# Editing a nanobody against the ascorbate-specific PTS system EIIA component

The surface covered by this nanobody lay on the ascorbate-specific PTS system EIIA component from Lachnospiraceae. It combined loops bearing tyrosines, a leucine and a histidine with a helical face of hydrophobic and polar side chains. All structures and binding outcomes here came from computational prediction, and none was measured experimentally.

Target sequence: MICTRVIEEVKDYQSAIKMTCDILEEKGAVNHTYYQAILDNIEKYGGYFYLGKGICMPHAKTEDGAIKSGMCVLMVKNKVRFFNNQVRVFITIAAKGEMEHFKNLHRIANFCNDEEKMKRLEEIKDEKELLELIGE

Starting nanobody: EVQLVESGGGVVQPGRSLRLSCAASGFELSLFYMHWVRQAPGKGLEWIGNIRFVDLKNYNPSLKSLVTISRDDSTNTLYLQMNSLRAEDTAIYYCARTGPFDYELKYWGKGTLVTVSS

Predicted starting complex, target first:
């Protein structure tokens, strides 16, 4: 399942990730522990899920509260600092196992490596446009 | 089964260039952070850099001007280009992959030895 949101600004990257985790929890993809697990990984590994191009991919281990496959794409128009990077798009994913995780990675890799979609991303104004762009 | 096999090492003169290869099998190389790490004689591990599917590359600042990491997705092979080699670049060079959900370096090759000597 894929959910999208577009907002103007957010206080910090923690708040952005929290919002995506709350949406995933509401949809039954994660439980309430998933957010803190992501923060624990950031403390342990640093900015490890930054993908480049203003996009990062928050995630944690399956055993850290993933219930089923899900993806929440949050676009924040006013970029957010994440370590030494400015992030506009948070793609938080959850997967019940490796197969679902690799499917998420393939979708995100194809998206991030598509130069036409990256140009269209700069012009996205609402959640419907973002969902259509991600879902292609 | 995840396998990583480094090759391309050997004896090389100072000032020369060398390209190392890491043949990956059992997984799709581009989906993971792939790392190059080296260990000089009597020293600890030194991280060289990494790469992932967006061609995002990160390098050890002290080595950034001397190395380039690349990959060929059609052959599932990771590369390390090293230029202007010096005696202190003598080391065993390893490629390594993270786990599927975490960023621990869990899978390592056996390494390839590079000796920079006159």
């Amino acid at each position: 399942m894929i959910c999208t949101r577009v907002i103007e600004e957010v206080k910090d990257y923690q708040s952005a990730i929290k919002m995506t985790c709350d949406i995933l929890e509401e949809k039954g993809a994660v439980n309430h522990t998933y957010y803190q697990a992501i923060l624990d990984n950031i403390e342990k590994y640093g900015g490890y899920f930054y993908l480049g191009k203003g996009i990062c991919m928050p995630h944690a281990k399956t055993e850290d509260g993933a219930i089923k496959s899900g993806m929440c794409v949050l676009m924040v128009k006013n970029k957010v600092r994440f370590f030494n990077n400015q992030v506009r798009v948070f793609i938080t994913i959850a997967a019940k196992g490796e197969m679902e995780h690799f499917k998420n990675l393939h979708r995100i890799a194809n998206f991030c490596n598509d130069e036409e979609k990256m140009k269209r991303l700069e012009e996205i104004k609402d959640e419907k446009e973002l969902l259509e762009l991600i879902g292609e | 089964e995840v396998q990583l096999v480094e090759s391309g090492g050997g004896v090389v003169q100072p000032g020369r260039s060398l390209r190392l290869s890491c043949a990956a099998s059992g997984f799709e190389l581009s989906l993971f952070y792939m790392h190059w790490v080296r260990q000089a004689p009597g020293k600890g591990l030194e991280w060289i850099g990494n790469i992932r599917f967006v061609d995002l590359k990160n390098y050890n600042p002290s080595l950034k001007s001397l190395v380039t990491i690349s990959r060929d997705d059609s052959t599932n092979t990771l590369y390390l280009q090293m230029n202007s080699l010096r005696a202190e670049d003598t080391a065993i060079y390893y490629c390594a992959r993270t786990g599927p959900f975490d960023y621990e370096l869990k899978y390592w090759g056996k390494g390839t030895l590079v000796t920079v000597s006159s």

Residues were numbered sequentially along each chain, without an antibody numbering scheme. Initially, the binder's CDR1 loop touched target Y48, Y50, F102, L105 and H106, CDR2 lay around target L51 and A109, and CDR3 reached target Y45, K61 and H101. Each candidate was made from, and compared with, the best design so far, called the parent.

## V54→D

V54→D in CDR2 scored far below the parent. The valine had rested against target L51, K53 and C112, whereas the candidate could not be placed reliably. Putting a charge beside leucine and cysteine probably carried a cost in lost hydration.

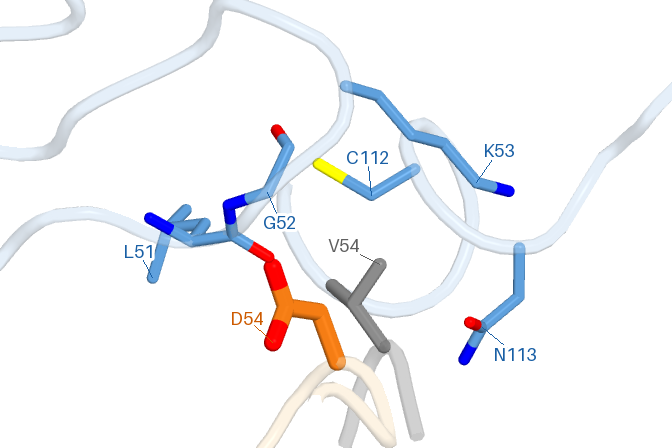
V54→D overlaid on the parent's pose, with the old side chain gray, the new one orange, and target L51, K53 and C112 blue. In every panel, a dashed line is a polar contact in that particular model; the description keeps to bonds found in a majority of the models.

## E28→Q + P100→Y

Together, E28→Q + P100→Y were predicted to destabilize the complex greatly. In CDR1, E28 had only grazed target H106. In CDR3, P100 had packed against target E98 and F102 while its backbone hydrogen-bonded to target H101. No trustworthy pose emerged. Tyrosine may have been too bulky for the proline's place, but neither edit was tested alone.

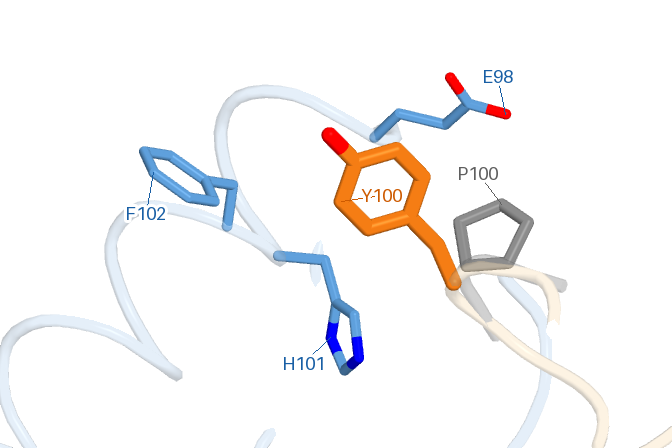
P100→Y beside target E98, H101 and F102.

## R52→L + Y103→G

R52→L + Y103→G came out ahead in the prediction and became the parent. In CDR2, arginine had skimmed target L51, M57 and L105, while leucine settled against L51, a plausible hydrophobic match. In CDR3, glycine gave up the tyrosine's hydrogen bond to target H59 and most of its contact with Y45 and Y48.

Binder L31, F53 and V54 gained packing, although binder E104 lost its salt bridge to target K44, and both it and binder Y33 lost hydrogen bonding. Better nonpolar fit may have outweighed these losses, with neither edit separately responsible on this evidence.

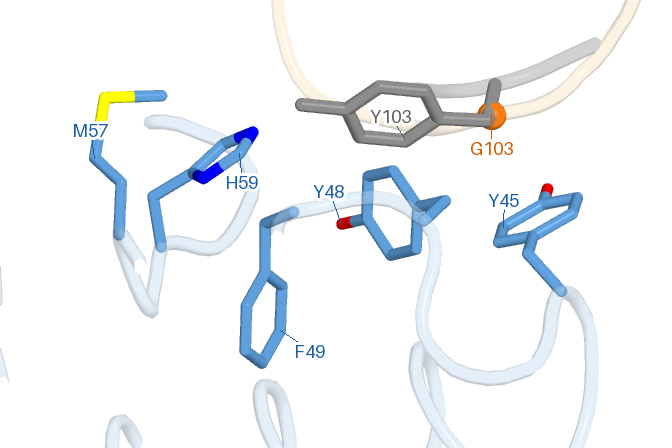
Y103→G with target Y45, Y48 and H59.

## L52→G + F101→L

The candidate carrying L52→G + F101→L fell far behind in the prediction. Glycine lost the contact with target L51. In CDR3, leucine still met target K61 and H101, but lacked the parent's packing on E98 and backbone hydrogen bond to H59. Shrinking both side chains probably loosened the interface, despite contacts gained by binder Y33 and D102.

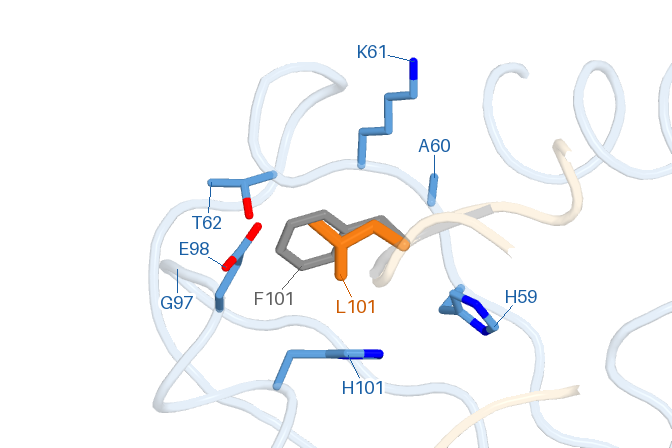
F101→L among target H59, K61, E98 and H101.

## V54→I

V54→I scored below the parent. Valine had touched target L51, A109 and C112, while isoleucine kept only C112, and binder Y33 picked up target F49. Both side chains are hydrophobic, so the extra methyl group probably posed a problem of shape.

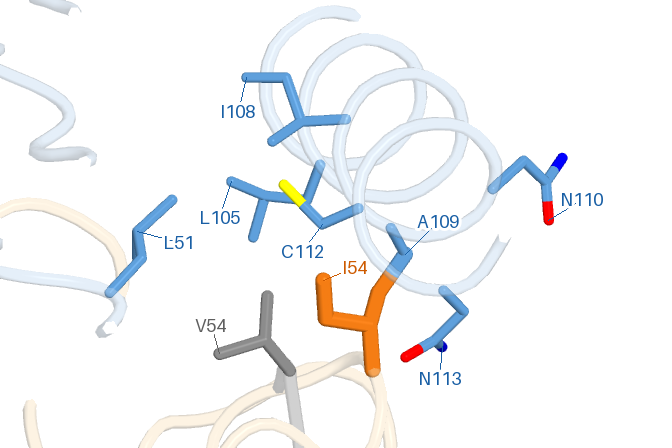
V54→I near target L51, A109 and C112.

## L52→F + L56→I

A large predicted destabilization followed L52→F + L56→I. Both CDR2 residues added target Y50 to their existing contacts, L51 for the first and L51 and G52 for the second. However, binder F53 lost target M57 and L105, and binder L31 lost target F102. The local gains may have come at the price of seating the binder less well against the helix.

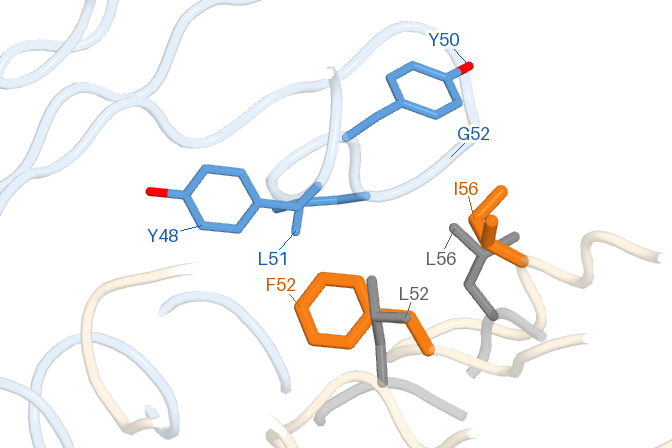
L52→F + L56→I beside target Y50, L51 and G52.

## Y33→V + F53→L

With Y33→V + F53→L, the candidate scored far below the parent. Y33 in CDR1 had packed against target Y48 and hydrogen-bonded to its backbone. F53 in CDR2 had filled a hydrophobic patch of target L51, M57, L105, I108 and A109. The new pose was too uncertain to read, so the loss of either ring, or both, could have been responsible.

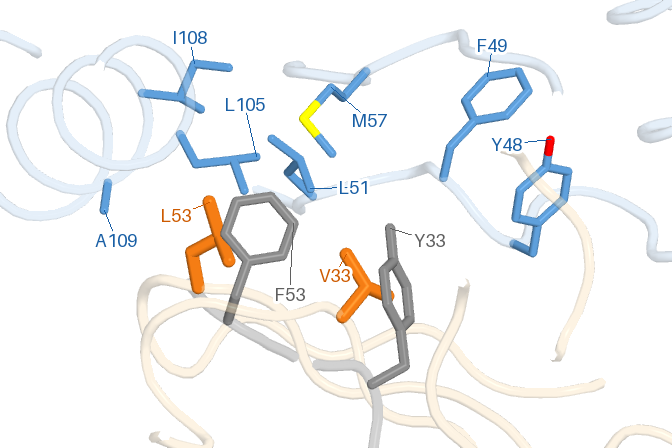
Y33→V + F53→L with target Y48, L51, M57, L105 and I108.

## L56→Y + F101→Y

L56→Y + F101→Y was predicted to stabilize the complex, and both edits were carried forward. Binder Y56 retained target L51 and G52 and extended to Y50. Binder Y101 preserved the phenylalanine's contacts, added hydrogen bonds to target T62 and the E98 backbone, and bonded through its own backbone to target Y48.

A hydroxyl plausibly suited the polar groups around this ring, although the broader packing of binder Y56 could also have explained the gain.

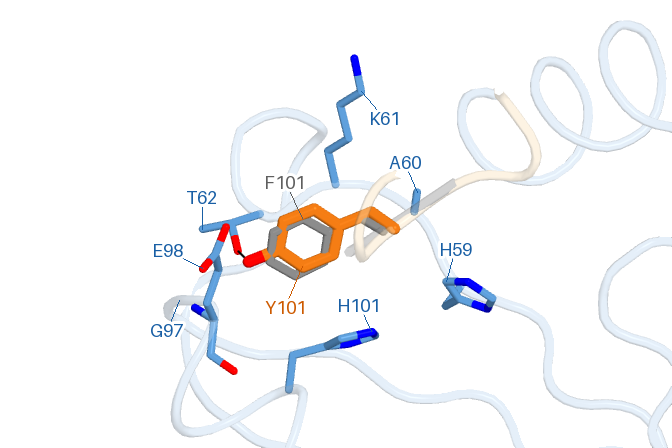
F101→Y among target H59, K61, T62, E98 and H101.

## Y101→H + G103→V

Y101→H + G103→V came out far behind in the prediction. Binder Y101 had supplied packing and hydrogen bonds around target K61 and T62, while binder G103 had only brushed target Y45 and Y48. The candidate had no dependable pose. Histidine may have lacked the tyrosine's reach, or valine may have strained the loop.

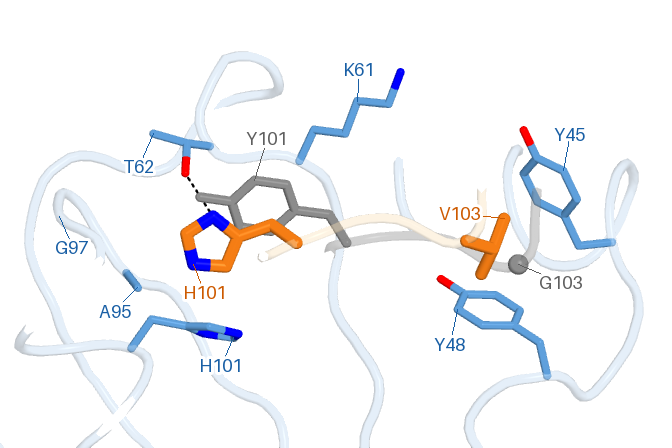
Y101→H + G103→V with target Y45, Y48, K61 and T62.

## D102→G

D102→G in CDR3 scored above the parent and replaced it. Aspartate had leaned on target Y45, whereas glycine made only glancing contact with target Y48. Neighboring binder Y101 gained packing against target H59 and lost its hydrogen bond to the E98 backbone. Removing a charge or freeing the backbone may have let the loop settle more comfortably.

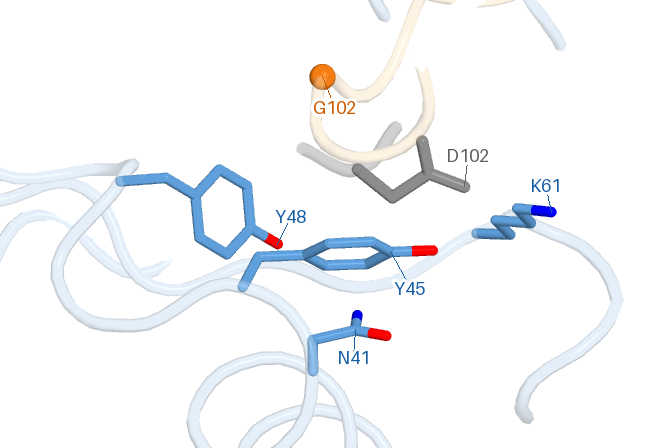
D102→G near target Y45, Y48 and K61.

## V54→I with G102 in place

On the updated parent, V54→I was again predicted to destabilize the complex. This time isoleucine kept target L51 and A109 but lost C112. Binder F53 gained target A109, while binder L52 left target L51 and binder D55 lost its packing and backbone hydrogen bond with target N113. The larger side chain seemed to disturb its CDR2 neighbors.

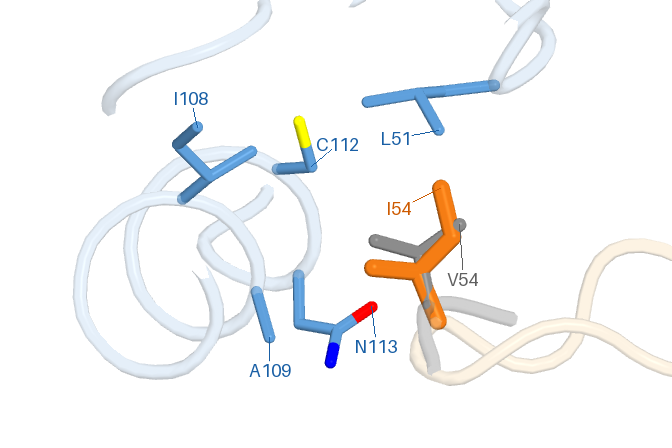
V54→I beside target L51, A109, C112 and N113.

## F53→I + V54→I

The pair F53→I + V54→I scored far below the parent. Binder I53 held target L51, M57 and L105 but no longer reached I108. Binder I54 kept the valine's partners, while binder D55 again separated from target N113. Because the drop exceeded that for V54→I alone, the phenylalanine ring probably filled this patch better than isoleucine did.

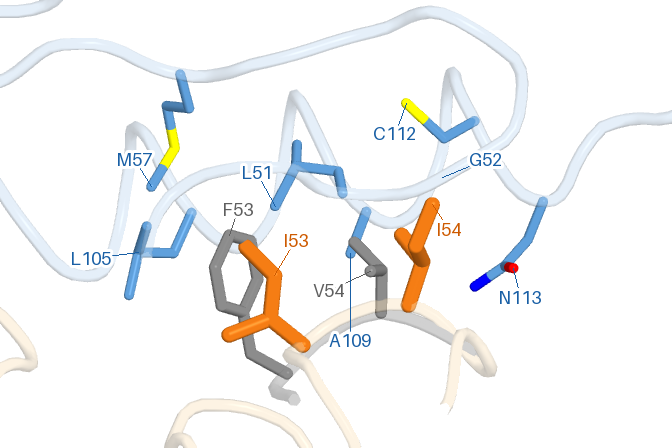
F53→I + V54→I with target L51, M57, L105, A109 and C112.

## V54→I + P100→V

V54→I + P100→V came out behind in the prediction. Both positions retained their contacts, and binder V100 added packing against target H101, but binder D55 lost its hold on target N113. The result resembled V54→I alone, suggesting that valine in place of proline neither rescued the candidate nor added much harm.

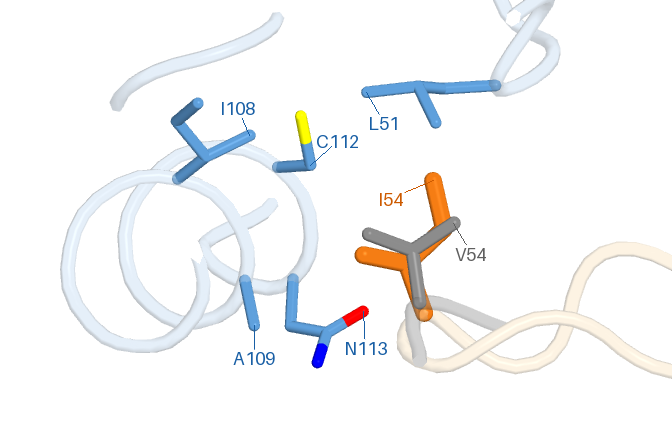
V54→I among target L51, I108, A109, C112 and N113.

## G103→I

On its own, G103→I was predicted to destabilize the complex severely. Isoleucine packed against target Y45 and Y48, which glycine had scarcely reached, so the contacts did not explain the result. The loop may have needed glycine's small size or backbone freedom, an idea consistent with the earlier tyrosine and valine variants.

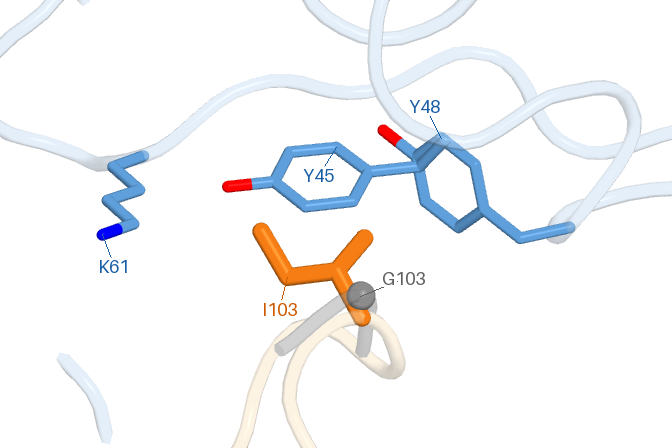
G103→I beside target Y45, Y48 and K61.

## Y33→R

Y33→R left the candidate far behind in the prediction. Like tyrosine, arginine lay against target Y48 and hydrogen-bonded to its backbone, so the contacts offered no explanation. A flexible, charged chain may have been a poor substitute for a rigid aromatic ring.

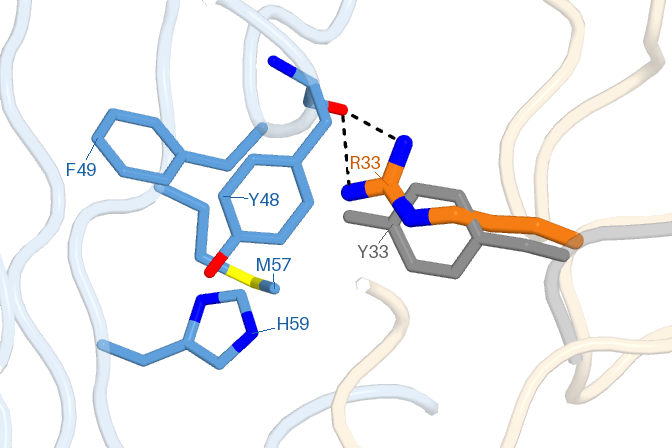
Y33→R near target Y48, F49, M57 and H59.

## L52→N + P100→V

The combination L52→N + P100→V scored below the parent. Asparagine only grazed target Y50 and L51, giving up the leucine's packing. Valine kept target E98 and F102 and touched H101, but the backbone hydrogen bond to H101 disappeared. Binder F53 gained target A109 while binder D55 lost target N113. Either edit could have accounted for the decline.

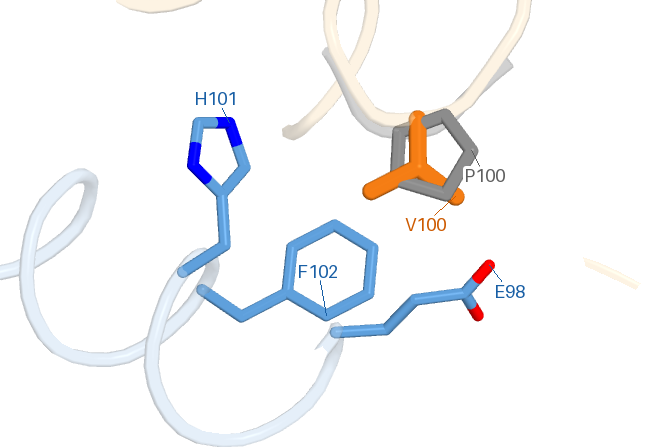
P100→V with target E98, H101 and F102.

## Y33→R + L52→N

Y33→R + L52→N was predicted to destabilize the complex. Arginine again preserved the contacts with target Y48, while asparagine traded packing on target L51 for hydrogen bonds to the backbone of Y50 and L51. Binder L31 and F53 gained packing, and binder D55 lost target N113. The setback was smaller than with Y33→R alone, so the asparagine's bonds may have partly compensated.

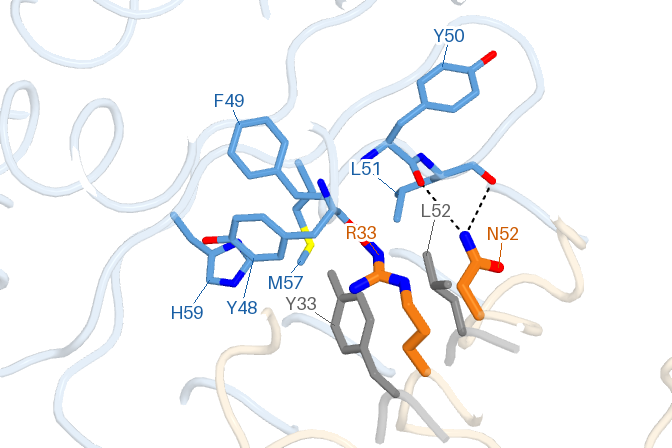
Y33→R + L52→N beside target Y48, Y50 and L51.

## R52→L + L56→Y + F101→Y + D102→G + Y103→G

The best design overall carried these five edits. It scored far above the starting nanobody, and its interface was predicted with confidence.

Final nanobody: EVQLVESGGGVVQPGRSLRLSCAASGFELSLFYMHWVRQAPGKGLEWIGNILFVDYKNYNPSLKSLVTISRDDSTNTLYLQMNSLRAEDTAIYYCARTGPYGGELKYWGKGTLVTVSS

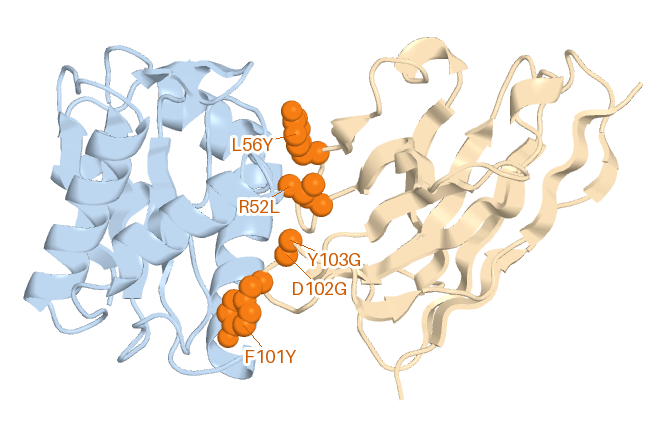
The whole final complex, with the target pale blue, the binder pale orange, and side chains that differ from the start as orange spheres.

## What the predictions favored on this target

In CDR2, the predictions favored closely fitted hydrophobic side chains around target L51. Binder L52 touched that leucine, F53 reached into the patch of target M57, L105 and I108, and compact V54 sat against target A109 and C112. Binder Y56 covered the target's Y50 loop, and binder D55 bonded to target N113. In CDR1, aromatic Y33 was preferred against target Y48, while binder L31 and F32 covered target F102.

In CDR3, the favored arrangement was compact P100 against target E98 and F102, a tyrosine at binder position 101 hydrogen-bonding to target T62, and glycines at binder positions 102 and 103. Support for binder L52, Y56 and Y101 came only from paired edits.

Changes to avoid, according to the predictions, were charge or extra bulk at binder position 54, arginine at 33 and isoleucine at 103. Paired edits also argued against smaller side chains at 53 and 101 and a large ring at 100. Added contact alone was no guarantee of better predicted binding, particularly when neighboring residues lost theirs.